At one edge of this site sits a serine, the one that holds the phosphopantetheine arm in carrier proteins of this family. The target is a D-alanyl carrier protein from Actinomycetota, and the binder is an antibody Fv. Every structure and binding outcome here is a computed estimate, and none has been measured.

Target sequence: MDKQELEASVLDLLADICDDDAVREERDVDLFDAGLLDSMAAIELLVAIEDRFGVEIAPTAVKREEMNTVNKIIEQIGKRL

Starting design: VH: QVQLVQSGAEVKKPGSSVKVSCKASGGSVSSFIVSWVRQAPGQGLEWMGWIFSYWDLINYAQKFQGRVIITADESSNTAYMELNSLKSEDTAVYYCAKPNFDFDKPITRDQVPYLDIWGQGTMVTVSS VL: DIVLTQTPLSLPVSLGDQASISCRSSQSLLSSNGNLYLHWYLQKPGQSPKLLIYKASDRASGVPDRFSGSGSGTDFTLKISRVEAEDLGVYFCSQSLVLSAITFGAGTKLELK

The predicted pose of the binder on its target:
């Protein structure tokens, strides 16, 4: 999976999880502070990352601040592929 | 094995608040979800909310939204549940509980959560 | 919220009897991943609830094989093949399909006749 394909797939996932297409444009906004990602959506995201990409991320393996923007989520997934 | 030990029984007046502690051992309180469940005398179990403190993720049951505050303190390895504006209907045994999986491992779609480890319970009596 | 309806609410038995407890869910507890999100707990007098059966039919560690769970979708059953004195207490079904809205049945009190 090349970088452009990864980005497109993660954007689709995040738009679904957040139920908001704003995530496609707001790449560096803190998703929690912006109200785009709540506590349940965060758990759902980690499950969906494993389901969609085969990438396993333990919640304590990353700080919240390493997963709190679209670009950071793409980076965390990409480095584990 | 994780164990959960709760604070002792409390008697409270209507309108006051109670804060129940849940001390973890055999694991870090920040590495797993701590759930809170209560049981009024002779009645069923009622889920109140949960916390995953490492990410500061907190969720409350709708019935308790605005009255309950769930927190955790990693340095004392203790979770807390505070219930405000107490009424006689809040007389219950309050439990903390941990689900069967920890967040120091990946979460997969194959994992089905259930409440695995329970504290001993804390009786809170609200009486005028 | 997912409502769990247990029947009966009280089940008087003699020791050695077979017992059967039903739990019906207001919506399917079978997820698209093939897992069942229905669990059974036993609460003995003065004790915390203890997990008995998870995923509808899997016995928790240390649970005797006289306990069996079955069912899928919305209809689930817990059976005890031969009731012993240590089995007396209140049985709760619980669903965890939605982690933020875990719910419990009202309970079934298994008691001596």
């Amino acid at each position: 999976m090349d970088k452009q394909e990864l980005e497109a797939s993660v954007l689709d996932l995040l738009a679904d999880i957040c139920d908001d297409d704003a995530v496609r444009e707001e790449r560096d906004v803190d998703l929690f502070d912006a109200g785009l990602l709540d506590s349940m959506a965060a758990i759902e995201l980690l499950v969906a990352i494993e389901d969609r990409f085969g990438v396993e991320i333990a919640p304590t393996a990353v700080k919240r601040e390493e997963m709190n923007t679209v670009n950071k989520i793409i980076e965390q997934i990409g480095k584990r592929l | 094995q994780v164990q959960l030990v709760q604070s002792g029984a409390e008697v409270k007046k209507p309108g006051s608040s109670v804060k129940v502690s849940c001390k973890a051992s055999g694991g870090s309180v920040s590495s797993f979800i701590v759930s809170w469940v209560r049981q009024a005398p002779g009645q069923g179990l009622e889920w109140m909310g949960w916390i995953f403190s490492y990410w500061d993720l907190i969720n409350y049951a709708q019935k308790f939204q605005g009255r309950v505050i769930i927190t955790a303190d990693e340095s004392s390895n203790t979770a807390y549940m505070e219930l405000n504006s107490l009424k006689s209907e809040d007389t219950a045994v309050y439990y903390c509980a941990k689900p069967n999986f920890d967040f120091d491992k990946p979460i997969t779609r194959d994992q089905v959560p259930y409440l695995d480890i329970w504290g001993q319970g804390t009786m809170v009596t609200v009486s005028s | 919220d997912i409502v769990l309806t247990q029947t009966p609410l009280s089940l008087p038995v003699s020791l050695g009897d077979q017992a059967s407890i039903s739990c019906r869910s207001s919506q399917s507890l079978l997820s698209s991943n093939g897992n069942l999100y229905l669990h059974w707990y036993l609460q003995k007098p003065g004790q915390s609830p203890k997990l008995l059966i998870y995923k509808a039919s899997d016995r928790a560690s240390g649970v005797p094989d006289r306990f069996s769970g079955s069912g899928s979708g919305t209809d689930f059953t817990l059976k005890i093949s031969r009731v012993e004195a240590e089995d007396l207490g209140v049985y709760f079904c619980s669903q965890s399909l939605v982690l933020s809205a875990i719910t419990f049945g009202a309970g079934t009190k298994l008691e001596l006749k």

Antibody residues carry H: or L: for the heavy or light chain, numbered sequentially along each, and target residues have no prefix. The serine is S39. Beside it lie the nonpolar F32, I43, L46, V47 and P59, bordered by T60 and the acidic E50 and D51. Each set of swaps is made on the working design, the best so far.

Is H:F52Y + H:I107V + L:L99E predicted to outperform the starting design? H:F52 rests on P59 and T60, H:I107 on V47 and P59, and L:L99 has no lasting contact.

No, it underperforms. The valine keeps both partners and the glutamate reaches M40, but the tyrosine loses T60. Nearby, H:W55 slips off L46 and H:L57 off A42 and I43, so looser nonpolar packing may be the cost.

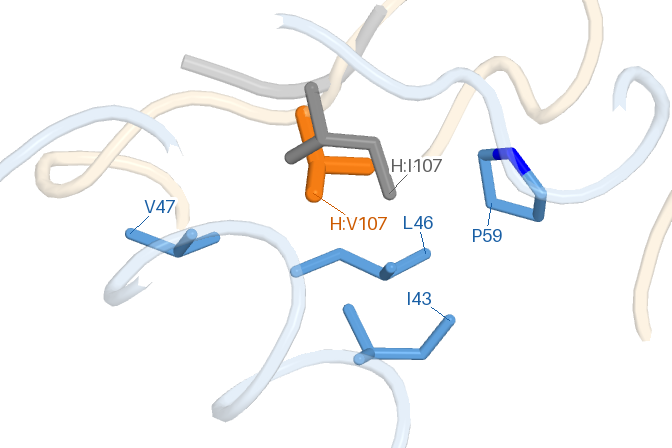
H:I107V near L46, V47 and P59, with the old side chain gray, the new one orange and target residues blue. The close-ups each come from a single predicted structure, whose polar contacts are dashed; the text counts only contacts that most of the models share.

Does H:F52L + H:W55M + H:L57T tend to improve or spoil predicted binding? H:F52 covers P59 and T60. H:W55 lies against F32, L46, V62, R64 and M67, with hydrogen bonds to P59, V62 and R64. H:L57 touches F32, S39, A42 and I43.

It tends to spoil it. The leucine only grazes I43, while the methionine and threonine reach just S39. A new hydrogen bond from the threonine probably cannot repay so much uncovered nonpolar surface.

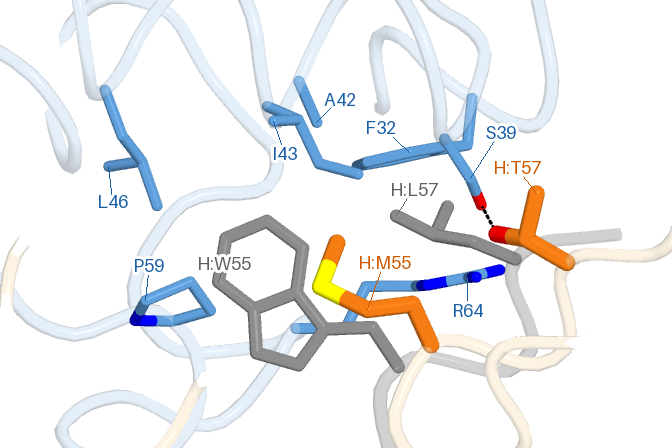
H:W55M and H:L57T among F32, S39, I43, L46 and R64.

Suppose H:F52L + H:Y54M + H:F103Y is called a better binder. Do the predictions agree? H:F52 and H:Y54 share T60, and H:F52 also meets P59. H:F103 sits against I43 and P59, its backbone hydrogen-bonded to T60.

They disagree; it binds far worse in the model. The methionine touches P59 and T60, but the leucine loses both. H:Y103 keeps the backbone bonds while leaving I43 and P59, perhaps because its hydroxyl fits poorly there.

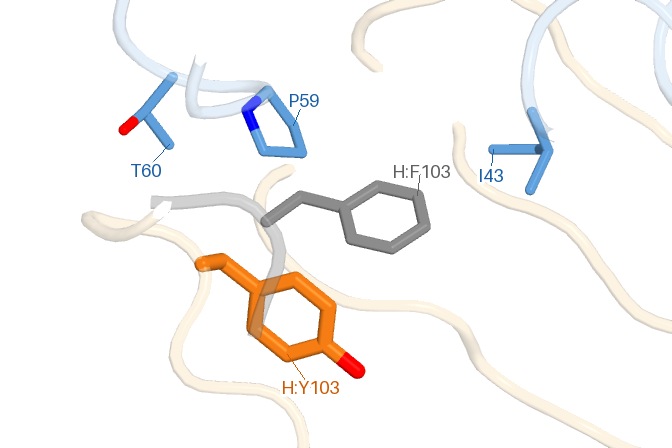
H:F103Y beside I43, P59 and T60.

Is H:Y54L + L:L99S likely to gain or lose affinity? H:Y54 leans on T60, and L:L99 has no regular partner.

It is likely to lose affinity. The leucine still meets T60 and the serine stays unengaged, but H:F52 loses T60. The tyrosine ring may help position that neighbor.

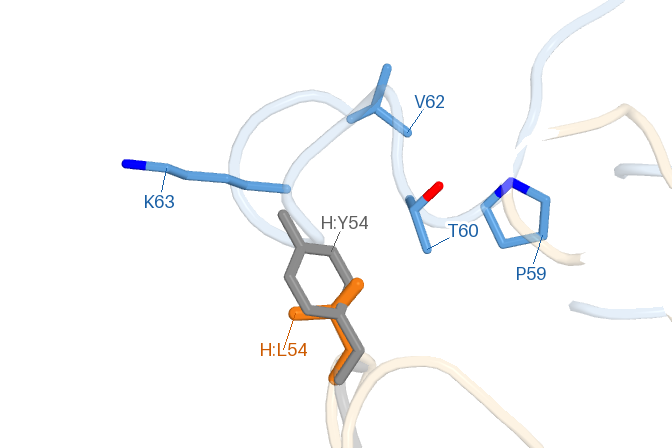
H:Y54L with P59, T60, V62 and K63.

Should H:Y54R + H:N59E + H:I107D outperform the working design? H:Y54 touches T60, H:N59 brushes M40, and H:I107 covers V47 and P59.

No, it is predicted to underperform badly, with no reliable placement on the target. All three swaps add charge. The aspartate is a natural suspect, since it would face nonpolar residues near the acidic E50 and D51.

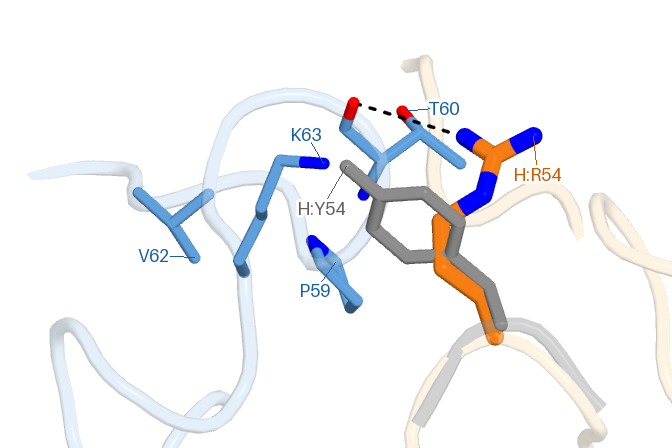
H:Y54R with P59, T60, V62 and K63.

Would H:Y54R + H:L57Q improve or spoil modelled binding? H:Y54 rests on T60, and H:L57 spans F32, S39, A42 and I43.

It tends to spoil it. The arginine hydrogen-bonds to the backbone of T60 and V62, but the glutamine gives up A42 and I43, and H:W55 loses M67 and its bond to R64. The new polar contacts apparently do not cover those losses.

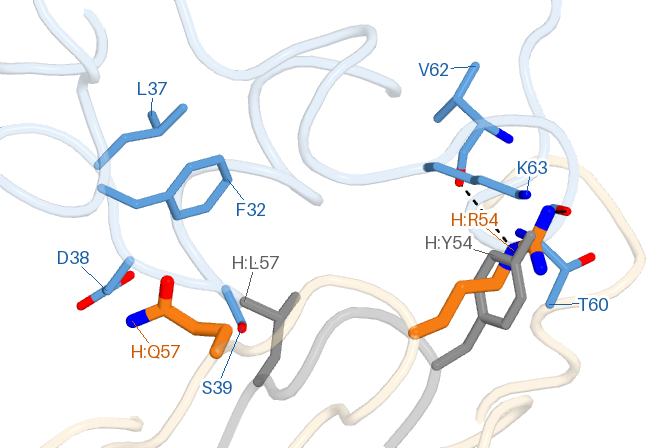
H:L57Q and H:Y54R near F32, S39, T60 and V62.

H:Y54M + H:L57I + H:I58T makes a better binder: agree or disagree? H:Y54 meets T60, H:L57 lies over F32, S39, A42 and I43, and the H:I58 backbone bonds to S39.

Disagree; its predicted binding is worse. The methionine and threonine preserve the old contacts, but the isoleucine retains only S39. Branching closer to the backbone may deny it leucine's reach.

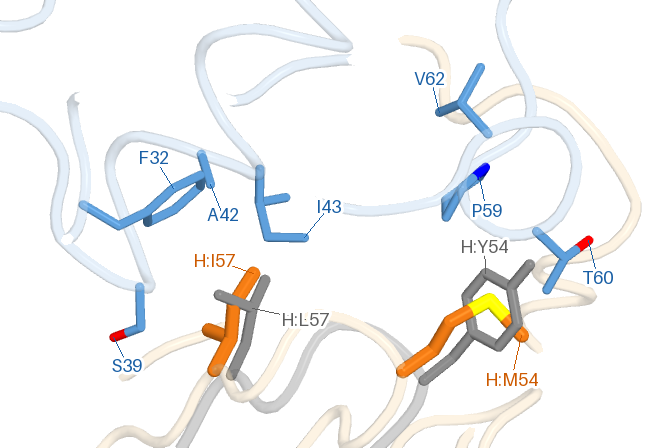
H:L57I and H:Y54M near F32, S39, A42, I43 and T60.

Is affinity expected to rise or fall with H:F52W + H:P106S? H:F52 lies on P59 and T60, and H:P106 against E56.

It is expected to rise, and this becomes the working design. The tryptophan keeps P59 and trades T60 for L46, while the serine stays on E56. H:W55 loses its bond to P59. The larger ring plausibly fills the nonpolar patch better, though the serine may contribute too.

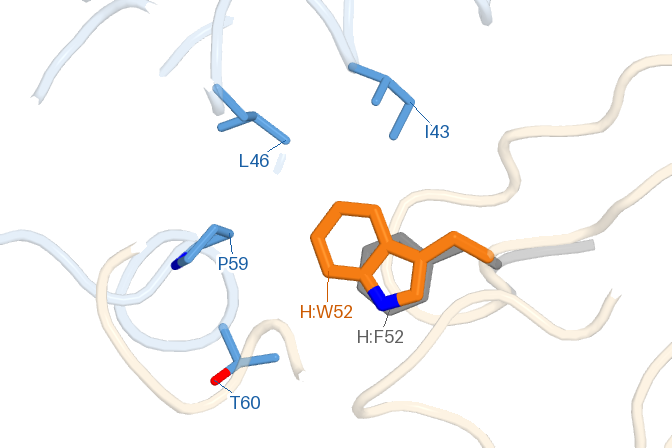
H:F52W among I43, L46, P59 and T60.

Does H:W55D + H:S106W + H:I107N outperform this working design in the model? H:W55 contacts F32, L46, K63, R64 and M67 and hydrogen-bonds to V62 and R64. H:S106 touches E56, and H:I107 touches V47 and P59.

No, it falls far short, and no trustworthy complex emerges. Replacing two nonpolar anchors with short polar groups probably removes much of the grip, and the added bulk at H:106 may not fit.

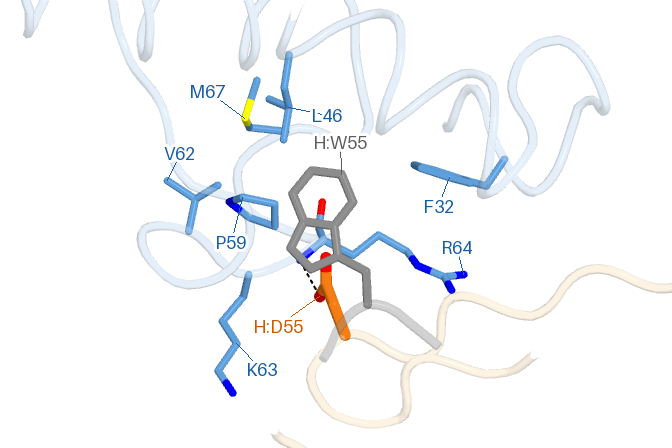
H:W55D with F32, L46, V62, R64 and M67.

Does H:D56N + H:L57I tend to help or harm predicted binding? H:D56 now only skims R64, while H:L57 rests on S39, A42 and I43.

It tends to harm it. The asparagine still skims R64, the isoleucine again holds only S39, and H:I58 loses its bond to that serine. Leucine's shape seems to matter, although removing a negative charge near R64 could also count.

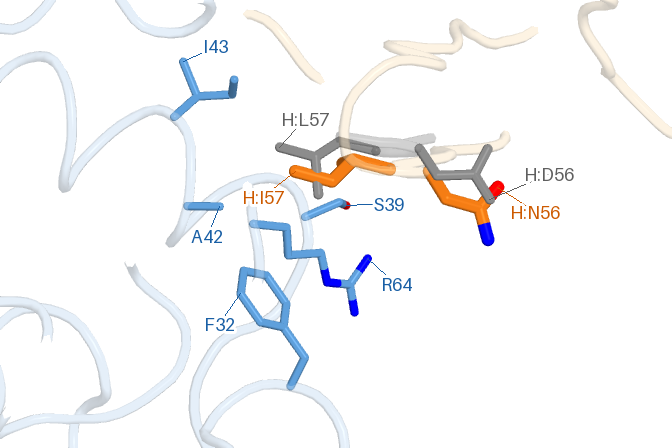
H:L57I and H:D56N near S39, A42, I43 and R64.

Would the predictions agree that H:P99D + H:I107L + L:I102L is a better binder? H:I107 sits on V47 and P59, and neither H:P99 nor L:I102 has a consistent target contact.

They agree; it is modelled to bind far better and becomes the working design. H:L107 adds L46 to its partners, and H:S106 gains a hydrogen bond to E50. Leucine may fit this patch more closely. The other two new residues stay off the target but could reshape the loops, so the credit cannot be divided.

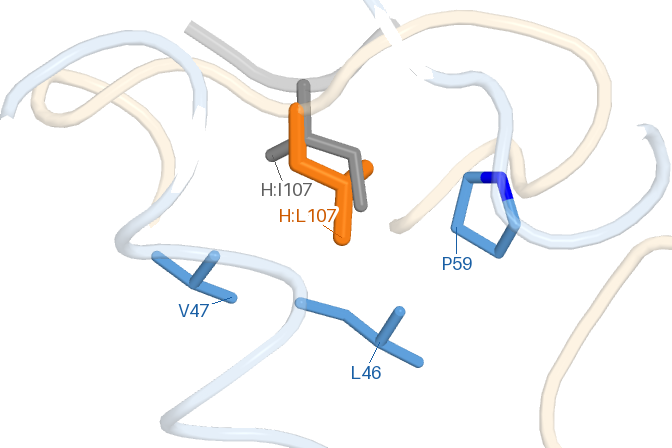
H:I107L against L46, V47 and P59.

Is H:N59I + H:F101R + H:R109P likely to gain or lose affinity? H:N59 grazes S39 and M40, H:F101 lies on I43 and V47, and H:R109 forms a salt bridge with D51.

It is likely to gain affinity, and all three swaps are carried forward. The isoleucine settles on S39 and the proline on V47 and D51, while H:W55 picks up A42. Yet the salt bridge is gone and H:R101 makes only glancing contact, so the contacts do not fully explain the gain.

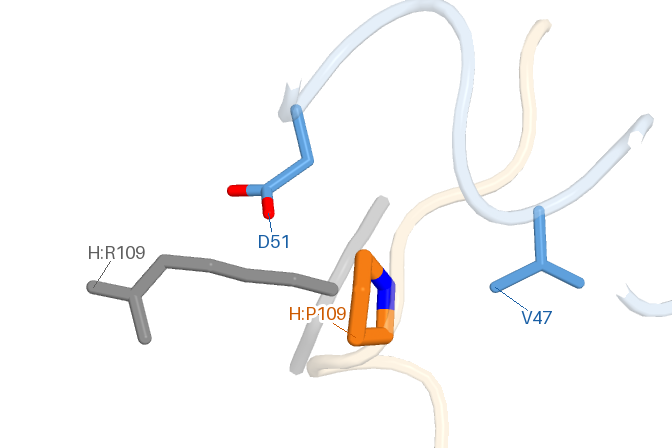
H:R109P beside V47 and D51.

Is H:K105L + H:S106M + H:L107Y predicted to outperform the working design? H:K105 brushes A58 and P59, H:S106 touches E56 and hydrogen-bonds to E50, and H:L107 covers V47 and P59.

No, it underperforms by a wide margin. H:L105 remains peripheral, and the methionine trades the E50 bond for a backbone bond with I57. The tyrosine leaves V47 and P59 for E50, suggesting that its ring is too large for leucine's place.

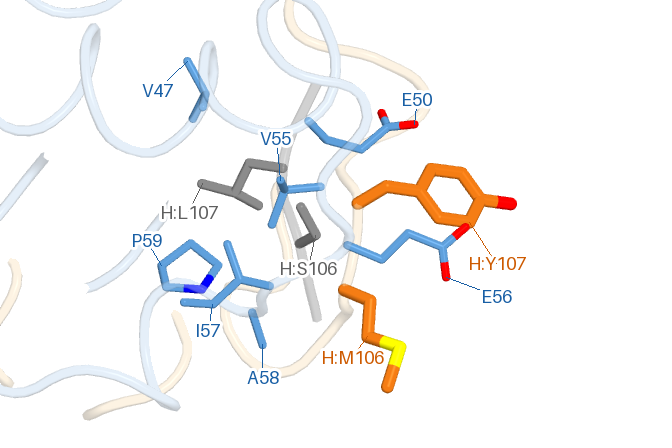
H:S106M and H:L107Y near V47, E50, E56, I57 and P59.

Would H:W52N + H:I58Q + H:L107V tend to improve or spoil computed binding? H:W52 rests on L46 and P59, the H:I58 backbone bonds to S39, and H:L107 meets V47 and P59.

It tends to spoil it severely, leaving no dependable binding arrangement. Both side chains flanking P59 shrink and one turns polar, which probably hollows out the center of the interface.

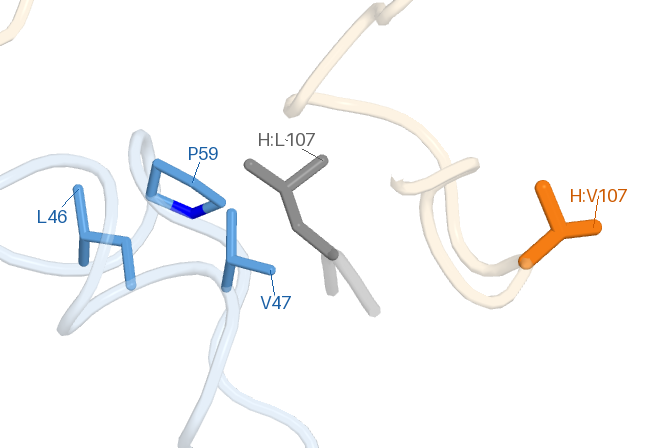
H:L107V, overlaid on the working design's pose, with L46, V47 and P59.

H:I33P + H:I59L + H:F103Y is a better binder: agree or disagree? H:I33 just reaches I43, H:I59 touches S39, and H:F103 lies on I43 and P59 with backbone bonds to T60.

Disagree; it is predicted to bind far worse, and its position on the target is unresolved. Tyrosine at H:103 again accompanies a large drop, but a proline at H:33 could also distort the backbone.

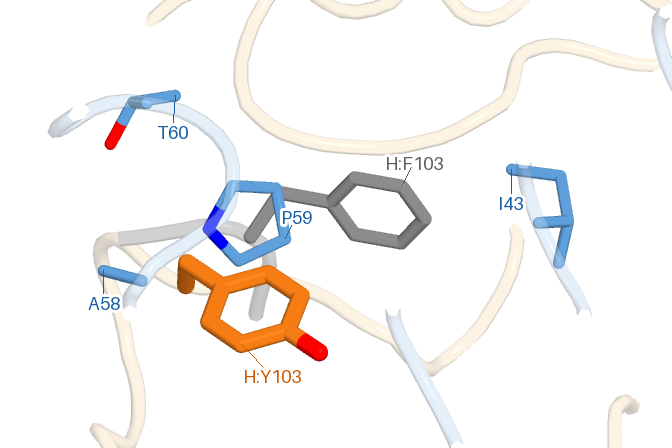
H:F103Y, overlaid on the working design's pose, with I43, P59 and T60.

Should H:L107A + L:S100H gain or lose affinity? H:L107 nestles against V47 and P59, while L:S100 only brushes M40.

It is likely to lose a great deal. The histidine is as marginal as the serine was, but the alanine abandons V47 and P59 and merely grazes E50 and I57. A gap where the leucine sat is the likeliest cause.

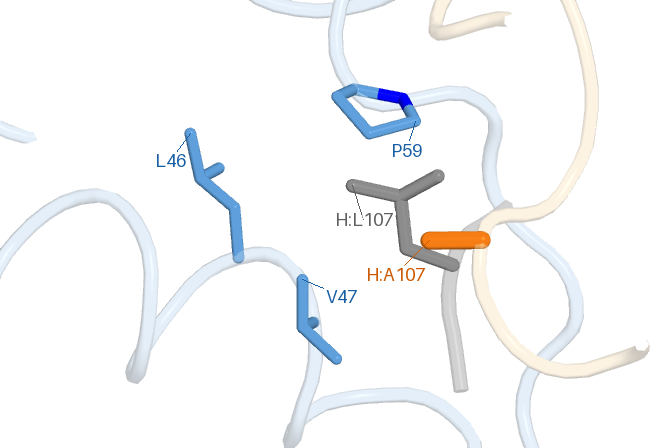
H:L107A with L46, V47 and P59.

Does H:S30N + H:P109R outperform the working design in the model? H:S30 skims T60, and H:P109 rests on V47 and D51.

No, they perform alike, so the working design stands. The asparagine remains marginal. The arginine keeps both partners and adds a backbone hydrogen bond to D51, without restoring the salt bridge. This position appears to tolerate either residue.

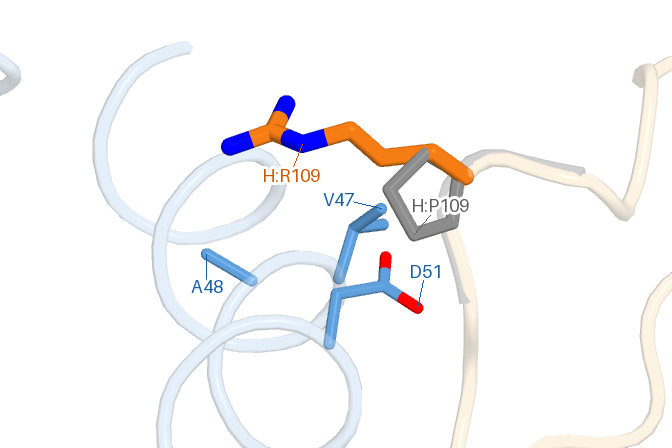
H:P109R beside V47, A48 and D51.

The best design overall carries H:F52W + H:N59I + H:P99D + H:F101R + H:P106S + H:I107L + H:R109P + L:I102L. It is predicted to bind far better than the start, with a confidently modelled interface.

Final design: VH: QVQLVQSGAEVKKPGSSVKVSCKASGGSVSSFIVSWVRQAPGQGLEWMGWIWSYWDLIIYAQKFQGRVIITADESSNTAYMELNSLKSEDTAVYYCAKDNRDFDKSLTPDQVPYLDIWGQGTMVTVSS VL: DIVLTQTPLSLPVSLGDQASISCRSSQSLLSSNGNLYLHWYLQKPGQSPKLLIYKASDRASGVPDRFSGSGSGTDFTLKISRVEAEDLGVYFCSQSLVLSALTFGAGTKLELK

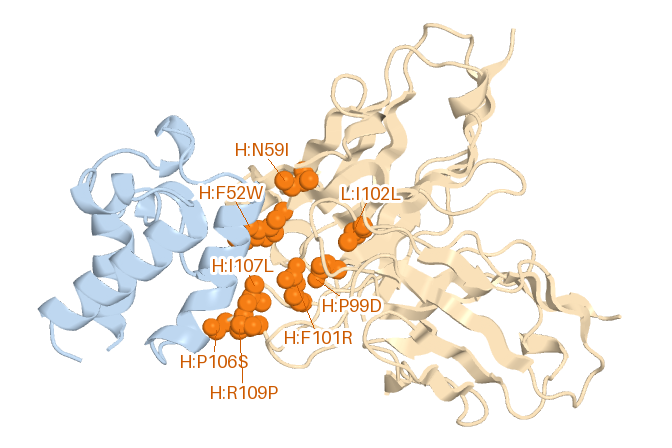
The final complex, with the target pale blue, the binder pale orange and side chains that differ from the start as orange spheres.

What, then, does this target want from a binder? The predictions favor close nonpolar packing from the second and third heavy-chain binding loops. H:W52, H:F103 and H:L107 surround P59 and reach L46, I43 and V47 respectively. H:W55 spreads a broad ring from F32 and L46 to R64 and M67, H:L57 covers A42 and I43, and H:Y54 supplies an aromatic side chain at T60. Hydrogen bonds secure the borders: H:F103 and H:D104 to T60, H:W55 to V62 and R64, H:I58 to S39, and H:S106 to E50. The salt bridge to D51 appears dispensable, and the light chain adds only a touch on M40.

Because swaps always come in groups, these preferences are inferences. The predictions argue against small or polar replacements at H:52, H:55, H:57 and H:107, against tyrosine at H:103 or H:107, and against giving up the ring at H:54. Shape seems to matter as much as hydrophobicity, with the favored designs having leucine rather than isoleucine at both H:57 and H:107.